# Substitutions in an antibody Fv against a peptidase M23 domain-containing protein

The surface this Fv covers on its target, a peptidase M23 domain-containing protein, is mostly loop. A glycine-rich turn and a stretch bearing prolines, aspartates and arginines lie beside a small hydrophobic patch formed by strand residues.

Target sequence: MTATISLEYPFTGRWIAHNSPADRVPSHRTELFATALAIDFLPVDARGRTAPVTLGSLVRPEPPERFTGFGRAVLAPADGVVVAVSGAAFDHPAYRGLPSIRYAATQRNRISSGWKALAGNHVLIDCGGPGGGAIVALCHLRHGSIEVEIGQQLRSGERIGRCGNTGNSTEPHVHIQAMDGPDPRTARPVPMTFKGSLPHNREIVDCR

Starting Fv: VH: EVTLKESGPALVKPTQTLTLTCTFSGFSFTAFREYIGWIRQPPGKALEWLANIRSDDEKDYNPSLKNRLTISKDTSKNQVVLTMTNMDPVDTATYYCARLSIPRESVWGQGTMVTVSS VL: DIQMTQSPSSLSASVGDRVTITCLASEDIGIFLAWYQQKPGKAPKLLIYALSILSSGVPSRFSGSGSGTDYTLTISSLQPEDFATYYCQQLFSFPWTFGGGTKVEIK

Modelled complex:
């Protein structure tokens, strides 16, 4: 009975799945903002790393430019129409190791600022389909990188912008969620598949 | 052709429960972003959205009235029913049924006037 | 709740005039805005949906525009049959609130 939206991966190259609903629902440990079926993808290098690990990375925040995937293209995962764009947020340092603990401790403050603050720079796409389709959000986009505007018709694979570290994000990645309405505060999550499946946590997808 | 028609009492006494029926035709009520909903308009005043129901029985209510509203459907009869409890003279309005396909085109019924007075 | 503040509440114009009606949303509603025309004693008639798309049978003199929180209905050359009250409605978040209306009177 539940409609599922069939998507393509919103990127090329090597990415690792994190917070996958294939392993847990709610995938992000909350029902807030229609995120229960969302998934995160972190761009990785040939060795499966987001950035080199150093003693400094364990104890200090890191510039997002250090990450191999910062600035990678983010693509439309289906044909659709852009229905929202938010692009003014700035990328912040990445928080791995001990800095991630402090970042997690301030999570309540960020949640109280609302979904747009958590999503950072984002694009919403109305992707038509069986059962009336879904609105798909692509989040945490790099400051200044969004290349689309409201009302624009997209084909699957068209460039939307670039992977960043804006909003509620510990390191450069793309957060994707599908919803039955445009307002995450009241919308319900929609299940997604990517090329007919849903990757598990730590699964590396290598997209041409 | 999509049509919607409202039916119910023209006069209700204060404290009574209003029941309105929307009978629809000309479309399949199957899409997730397709709703049948109720909107009211007091004489000389603005439109106010009341409630929606979706084909999968998901329901949304105006928070200011949600303790008084119940919406339901009977797909075998192509009907949506709105119940509003504890009616008051301020609830006097024209009540409209509408098919809403977000963000797409909407279709409205002609409305039914409900007067609340003793 | 998202408030829709519509202005002006009324206006008078002559046949042939360009008329502009404004709605301000209390937060960004994207393209999830509709415009309705209502004549006395009649149900509202949808003019524009999804911000700028004309409903079937609506004359091309009507147009919708806007972004963020500021939205505009424009009638490029007012006709006698355009005497009516106009409403905006946001369809972004429940409750789907309406503006207070703009009554257009023809001189």
């Amino acid at each position: 009975m539940t409609a599922t939206i069939s998507l393509e991966y919103p990127f090329t190259g090597r990415w690792i799945a994190h917070n996958s609903p294939a392993d847990r629902v709610p995938s992000h440990r909350t029902e807030l903002f229609a995120t229960a079926l969302a998934i995160d993808f972190l761009p990785v290098d040939a060795r499966g790393r987001t950035a080199p690990v150093t003693l400094g990375s364990l104890v200090r925040p890191e510039p997002p430019e250090r990450f191999t995937g910062f600035g990678r293209a983010v693509l439309a995962p289906a044909d659709g129409v852009v229905v929202a764009v938010s692009g003014a947020a700035f990328d912040h340092p990445a928080y791995r190791g001990l800095p991630s603990i402090r970042y997690a401790a301030t999570q309540r403050n960020r949640i109280s600022s609302g979904w747009k603050a958590l999503a950072g720079n984002h694009v919403l796409i109305d992707c038509g389909g069986p059962g009336g389709g879904a609105i798909v959000a692509l989040c945490h986009l790099r400051h200044g990188s969004i290349e689309v505007e409201i009302g624009q018709q997209l084909r699957s694979g068209e460039r939307i912008g670039r992977c960043g570290n804006t909003g509620n994000s510990t390191e450069p990645h793309v957060h994707i969620q599908a919803m039955d309405g445009p307002d995450p505060r009241t919308a319900r999550p929609v299940p997604m598949t990517f090329k007919g499946s849903l990757p598990h946590n730590r699964e590396i997808v290598d997209c041409r | 052709e999509v049509t919607l028609k409202e039916s119910g009492p023209a006069l209700v006494k204060p404290t009574q429960t209003l029941t309105l029926t929307c009978t629809f035709s000309g479309f399949s009520f199957t899409a997730f972003r397709e709703y049948i909903g109720w909107i009211r308009q007091p004489p000389g005043k603005a439109l106010e959205w009341l409630a929606n129901i979706r084909s999968d029985d998901e329901k949304d209510y105006n928070p200011s009235l949600k303790n008084r509203l119940t919406i339901s459907k009977d797909t075998s009869k192509n009907q949506v029913v709105l119940t509003m409890t504890n009616m008051d003279p301020v609830d006097t309005a024209t009540y409209y049924c509408a098919r809403l396909s977000i963000p797409r085109e909407s279709v409205w019924g002609q409305g039914t006037m409900v007067t609340v007075s003793s | 709740d998202i408030q829709m503040t519509q202005s002006p509440s009324s206006l008078s114009a002559s046949v042939g005039d360009r008329v502009t009606i404004t709605c301000l949303a209390s937060e960004d509603i994207g393209i999830f805005l509709a415009w309705y025309q209502q004549k006395p004693g009649k149900a509202p008639k949808l003019l524009i949906y999804a911000l700028s798309i004309l409903s079937s049978g609506v004359p091309s003199r009507f147009s919708g525009s806007g972004s963020g929180t500021d939205y505009t209905l424009t009638i490029s050359s007012l006709q006698p049959e355009d005497f009516a009250t106009y409403y905006c409605q946001q369809l972004f978040s429940f409750p789907w609130t309406f503006g207070g209306g703009t009554k257009v009177e023809i001189k």

All structures here are computed rather than measured, as is every judgment that binding rises, falls or holds. Numbering is sequential along each chain. Binder residues are marked heavy-chain or light-chain, and each mutant is made from the best design so far, the reference.

## Heavy-chain E58->Y

Heavy-chain E58, in CDR-H2, lies against target R188 and forms a salt bridge with it. Once tyrosine takes its place, the Fv is predicted to bind more tightly, and this mutant becomes the reference. The tyrosine still rests on the arginine, so the charge pair appears dispensable, perhaps because a ring makes the contact without the cost of desolvating a carboxylate.

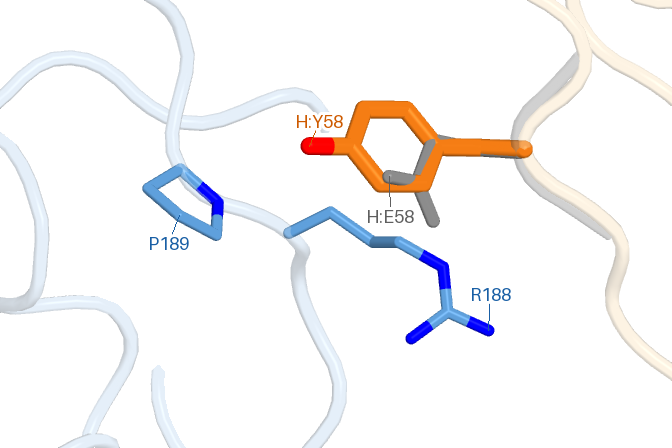
Heavy-chain E58->Y near target R188 and P189, with the old binder laid onto the new pose, the old side chain gray, the new one orange and target residues blue. Here and below, any dashes link polar atoms that lie close in one sampled model; the text follows the consensus of the predictions, so the two can differ.

## Light-chain I31->F

In CDR-L1, light-chain I31 touches target V83 in the hydrophobic patch. The mutant carrying phenylalanine underperforms the reference in predicted binding, so isoleucine stays. The ring reaches target I150 as well as V83, and the contacts alone do not explain the loss.

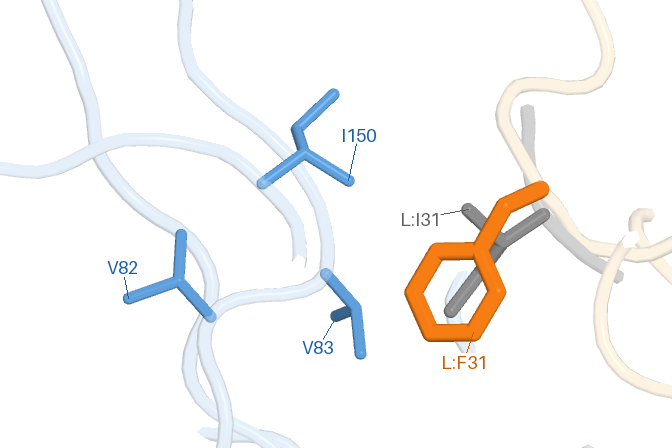
Light-chain I31->F beside target V82, V83 and I150.

## Heavy-chain S55->I

Heavy-chain S55, in CDR-H2, has no lasting contact with the target. Isoleucine here is expected to improve binding, and it is carried forward. It finds no stable partner on the target either, so any benefit may be indirect, through the conformation of the loop.

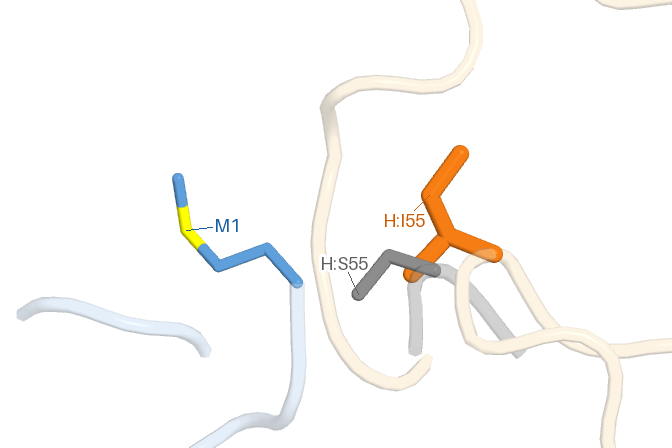
Heavy-chain S55->I with target M1.

## Heavy-chain Y58->A

This substitution removes the ring that heavy-chain Y58 lays against target R188. Should the Fv carry alanine, its computed affinity holds about steady, and the reference keeps tyrosine. Alanine still touches the arginine, while its neighbours gain contacts: heavy-chain D60 forms a salt bridge with target R188, the backbone of heavy-chain K59 hydrogen-bonds to it, and heavy-chain R54 settles against target D180. These may compensate for the missing ring.

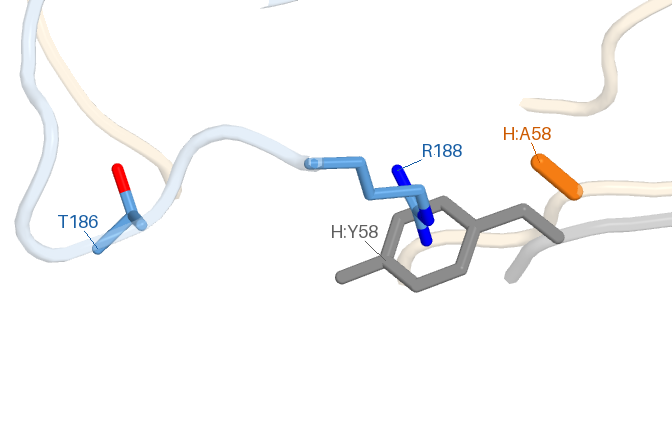
Heavy-chain Y58->A near target T186 and R188.

## Heavy-chain A31->G

Heavy-chain A31 sits in CDR-H1 without consistently touching the target. Removing its methyl group strengthens modelled binding, and glycine joins the reference. It only grazes target G131, but heavy-chain R33 gains hydrogen bonds to the backbone of target G131 and D180 and trades contact with target A134 for I135. A salt bridge between heavy-chain R104 and target D126 is lost. Glycine's backbone freedom plausibly lets the loop seat better.

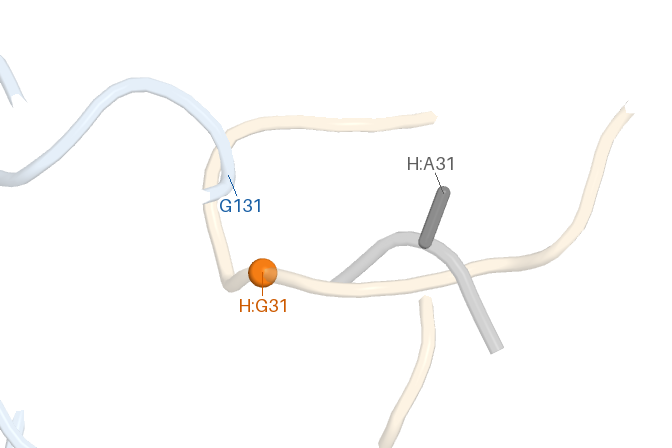
Heavy-chain A31->G beside target G131, with the old binder laid onto the new pose.

## Heavy-chain R54->Y

Heavy-chain R54, in CDR-H2, forms a salt bridge with target D180 and leans on target R188. With tyrosine substituted, the Fv is predicted to bind more loosely, so arginine remains. Tyrosine barely reaches either partner, and CDR-H1 rearranges its hydrogen bonds along the target's glycine-rich turn. The lost charge pair is a likely cause.

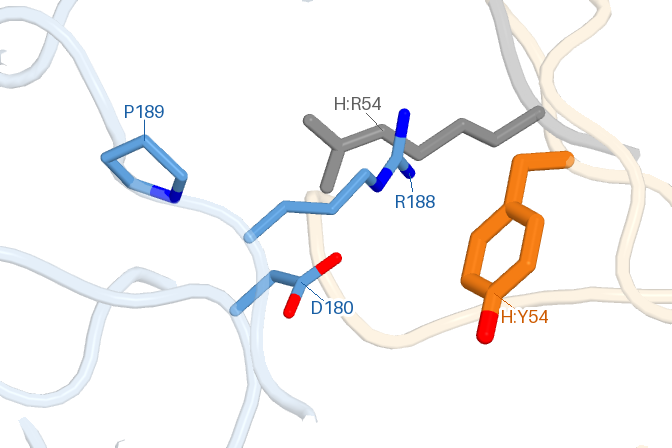
Heavy-chain R54->Y with target D180, R188 and P189.

## Light-chain F32->I

Light-chain F32, in CDR-L1, spans target V83, I135 and P182. The isoleucine mutant falls short of the reference in computed binding and is set aside. It retains target V83 and P182 but loses I135, suggesting that a shorter, branched side chain cannot cover the whole patch.

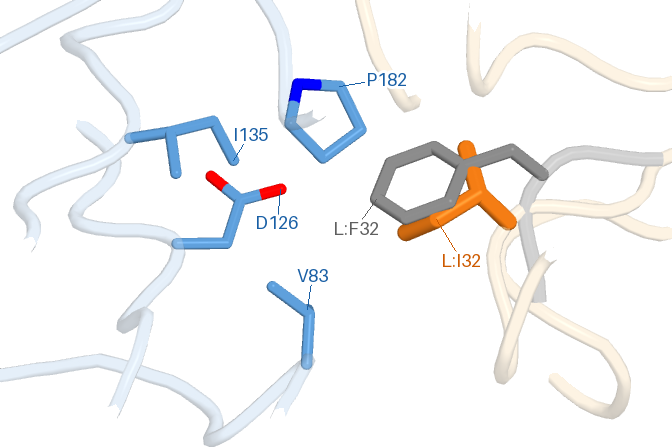
Light-chain F32->I among target V83, D126, I135 and P182.

## Heavy-chain Y58->Q

Here glutamine replaces the CDR-H2 tyrosine resting on target R188. The substitution is expected to impair binding, and tyrosine stays. Glutamine keeps that contact, but heavy-chain R33 loses hydrogen bonds to target G131 and D180, and heavy-chain Y35 loses its bond to target D180. Since alanine is tolerated, albeit in an earlier reference, losing the ring is an incomplete explanation. Flexible polar side chains such as glutamine and glutamate may cost more to hold here than they return.

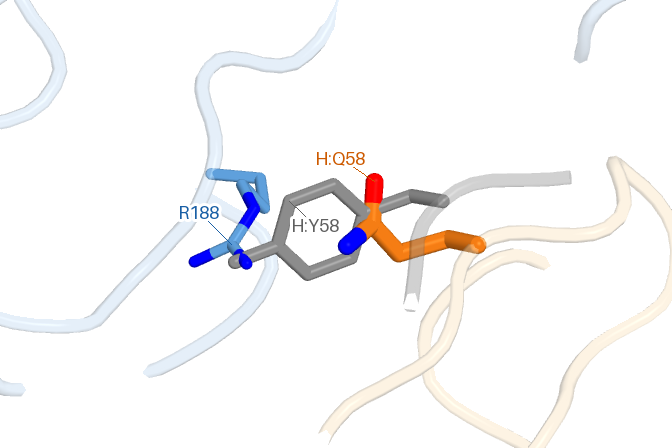
Heavy-chain Y58->Q beside target R188.

## Heavy-chain R33->L

Heavy-chain R33, in CDR-H1, forms a salt bridge with target D126, hydrogen-bonds to the backbone of target G131, G132 and D180, and touches target I135. Should leucine replace it, predicted affinity stays about level, and the reference is unchanged. Leucine nestles against target G133, A134, I135 and D180, while heavy-chain F32 and Y35 gain hydrogen bonds to the target backbone. Nonpolar packing and these new bonds apparently offset the lost polar network.

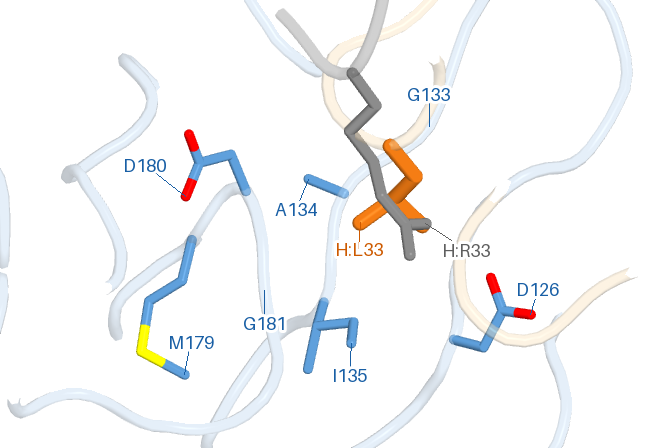
Heavy-chain R33->L with target residues including D126, G133, A134, I135 and D180.

## Light-chain F92->K

Light-chain F92, in CDR-L3, lies over target P182 and D183. Exchanging its ring for lysine greatly weakens modelled binding, and the mutant is dropped. Lysine touches both residues but brings its positive charge close to target R185, while light-chain E27 ends up near the like-charged target D183. Repulsion and the loss of aromatic packing on proline may both contribute.

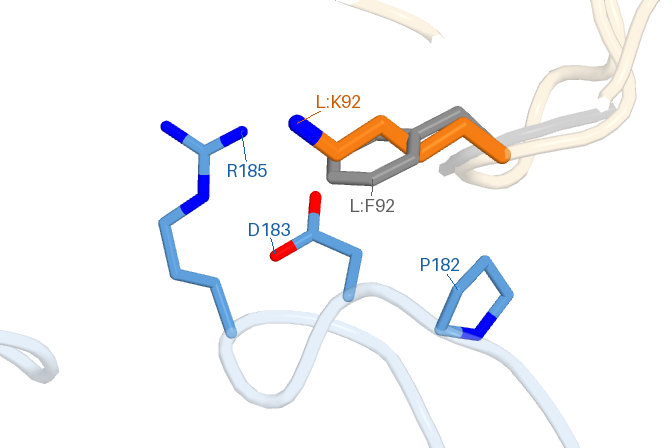
Light-chain F92->K near target P182, D183 and R185.

## Light-chain S93->Y

Next along CDR-L3, light-chain S93 tucks against target D183 and hydrogen-bonds to it and to target T186. Once it becomes tyrosine, the Fv is predicted to bind less tightly, so serine is retained. Both bonds disappear and the ring only brushes these residues, probably because its hydroxyl sits too far from the backbone to stand in for serine's.

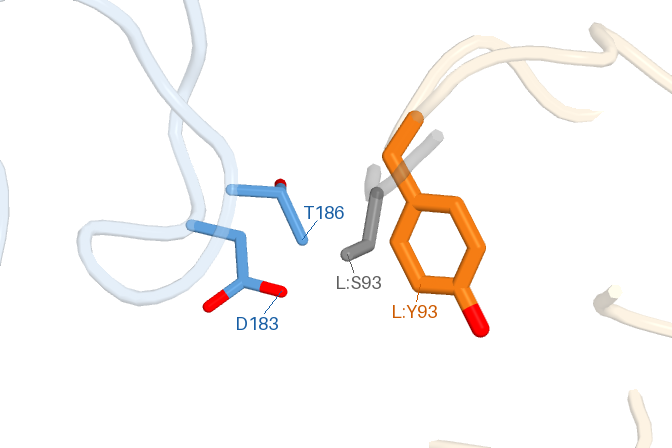
Light-chain S93->Y beside target D183 and T186.

## Light-chain S93->N

Asparagine now replaces the same serine, the hydrogen-bond partner of target D183 and T186. This mutant trails the reference by a wide margin in computed binding and is not kept. Asparagine bonds to and packs against both residues, so the local contacts do not explain the drop. Across the interface, heavy-chain F32 loses target P191 and heavy-chain R33 loses contacts with target G131 and G132, although heavy-chain R104 regains its salt bridge. Accommodating anything larger than serine may shift the Fv.

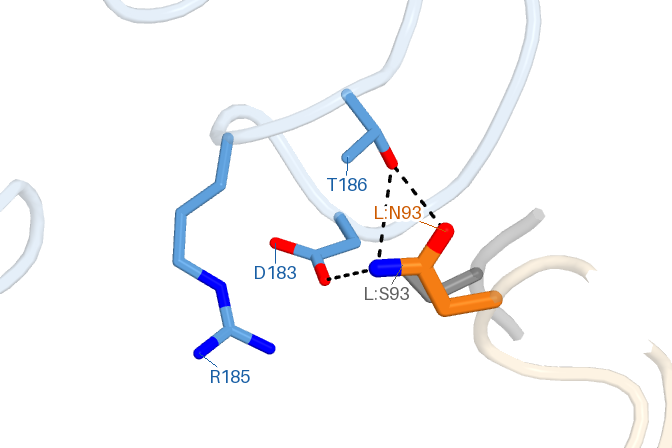
Light-chain S93->N with target D183, R185 and T186.

## Heavy-chain F32->L

Heavy-chain F32, in CDR-H1, contacts target A3, V190 and P191. Leucine is expected to impair binding, so phenylalanine stays. Only the contact with target A3 survives, and neighbouring heavy-chain R33 loses part of its hold on the glycine-rich turn and its contact with target I135. The ring seems to bridge separate target segments and steady its own loop.

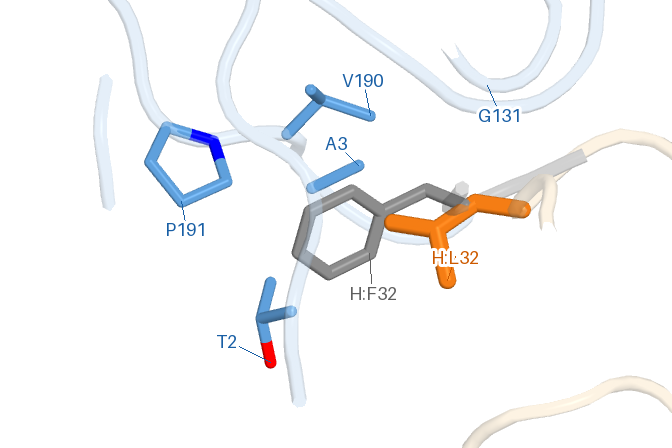
Heavy-chain F32->L among target T2, A3, G131, V190 and P191.

## Light-chain F92->I

This substitution puts a branched aliphatic side chain where light-chain F92 covers target P182 and D183. Should the Fv carry it, predicted affinity falls steeply, and the reference stands. Isoleucine touches only target P182. With charged and nonpolar replacements both faring so poorly, the broad, flat ring is probably what matters.

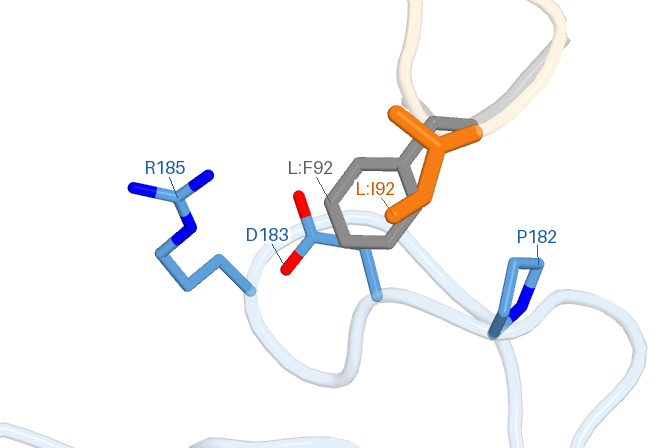
Light-chain F92->I near target P182, D183 and R185.

## Heavy-chain I102->K

Heavy-chain I102, in CDR-H3, just skims target G132. Introducing lysine weakens computed binding, and isoleucine is kept. Lysine makes only glancing contact with target D126, without a salt bridge, and heavy-chain R33 comes away from target I135. The added charge may be poorly compensated, though such sparse contacts leave the cause uncertain.

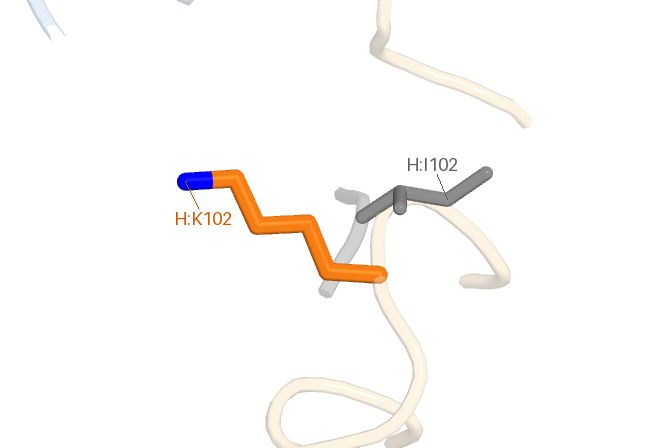
Heavy-chain I102->K, with no target residue close enough to be drawn.

## Light-chain F32->W

Tryptophan enlarges the ring that light-chain F32 sets against target V83, I135 and P182. With it in place, the Fv is predicted to bind much as before, and the reference keeps phenylalanine. The indole covers the same residues. Taken with the isoleucine mutant, this suggests that the patch needs the reach of an aromatic ring but gains little from further bulk.

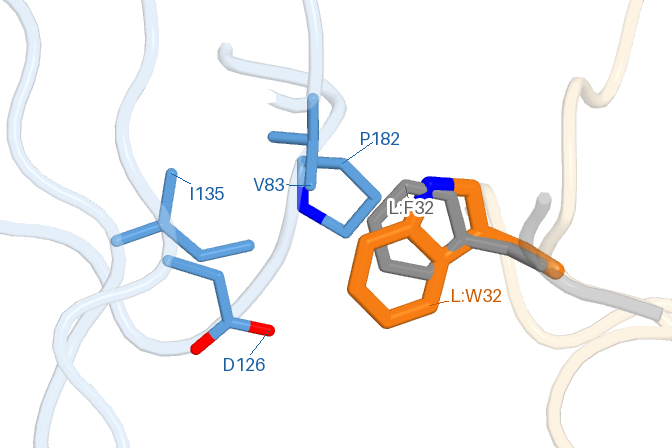
Light-chain F32->W among target V83, D126, I135 and P182.

## The final design and what the target wants

The best design carries heavy-chain A31->G, S55->I and E58->Y. It is predicted to bind far better than the starting Fv, and its interface is modelled with confidence.

Final Fv: VH: EVTLKESGPALVKPTQTLTLTCTFSGFSFTGFREYIGWIRQPPGKALEWLANIRIDDYKDYNPSLKNRLTISKDTSKNQVVLTMTNMDPVDTATYYCARLSIPRESVWGQGTMVTVSS VL: DIQMTQSPSSLSASVGDRVTITCLASEDIGIFLAWYQQKPGKAPKLLIYALSILSSGVPSRFSGSGSGTDYTLTISSLQPEDFATYYCQQLFSFPWTFGGGTKVEIK

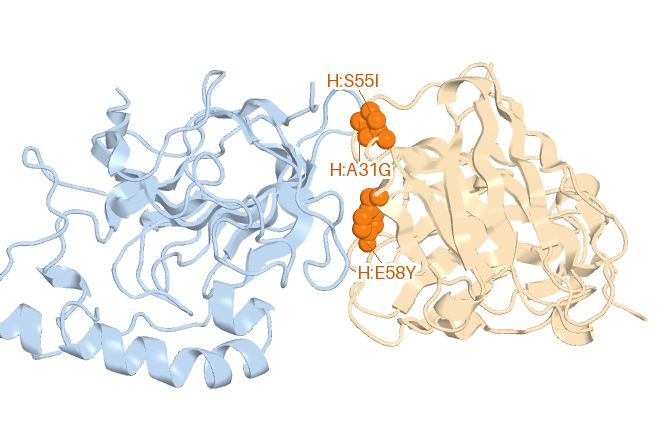
The whole final complex, with the target pale blue, the binder pale orange and side chains that differ from the start as orange spheres.

The predictions favor aromatic rings on the target's prolines and nearby hydrophobic residues: phenylalanine at light-chain 92 above all, phenylalanine at heavy-chain 32, and phenylalanine or tryptophan at light-chain 32. Among polar contacts, they favor a small serine at light-chain 93 for target D183 and T186, and arginine at heavy-chain 54 for target D180. Heavy-chain 33 accepts arginine or leucine, and heavy-chain 58 tyrosine or alanine. Glycine at heavy-chain 31 and isoleucine at heavy-chain 55 are preferred despite little or no direct contact.

The predictions argue against aliphatic replacements for those aromatic anchors, larger side chains at light-chain 31 or 93, glutamate or glutamine at heavy-chain 58, and lysine at light-chain 92 or heavy-chain 102.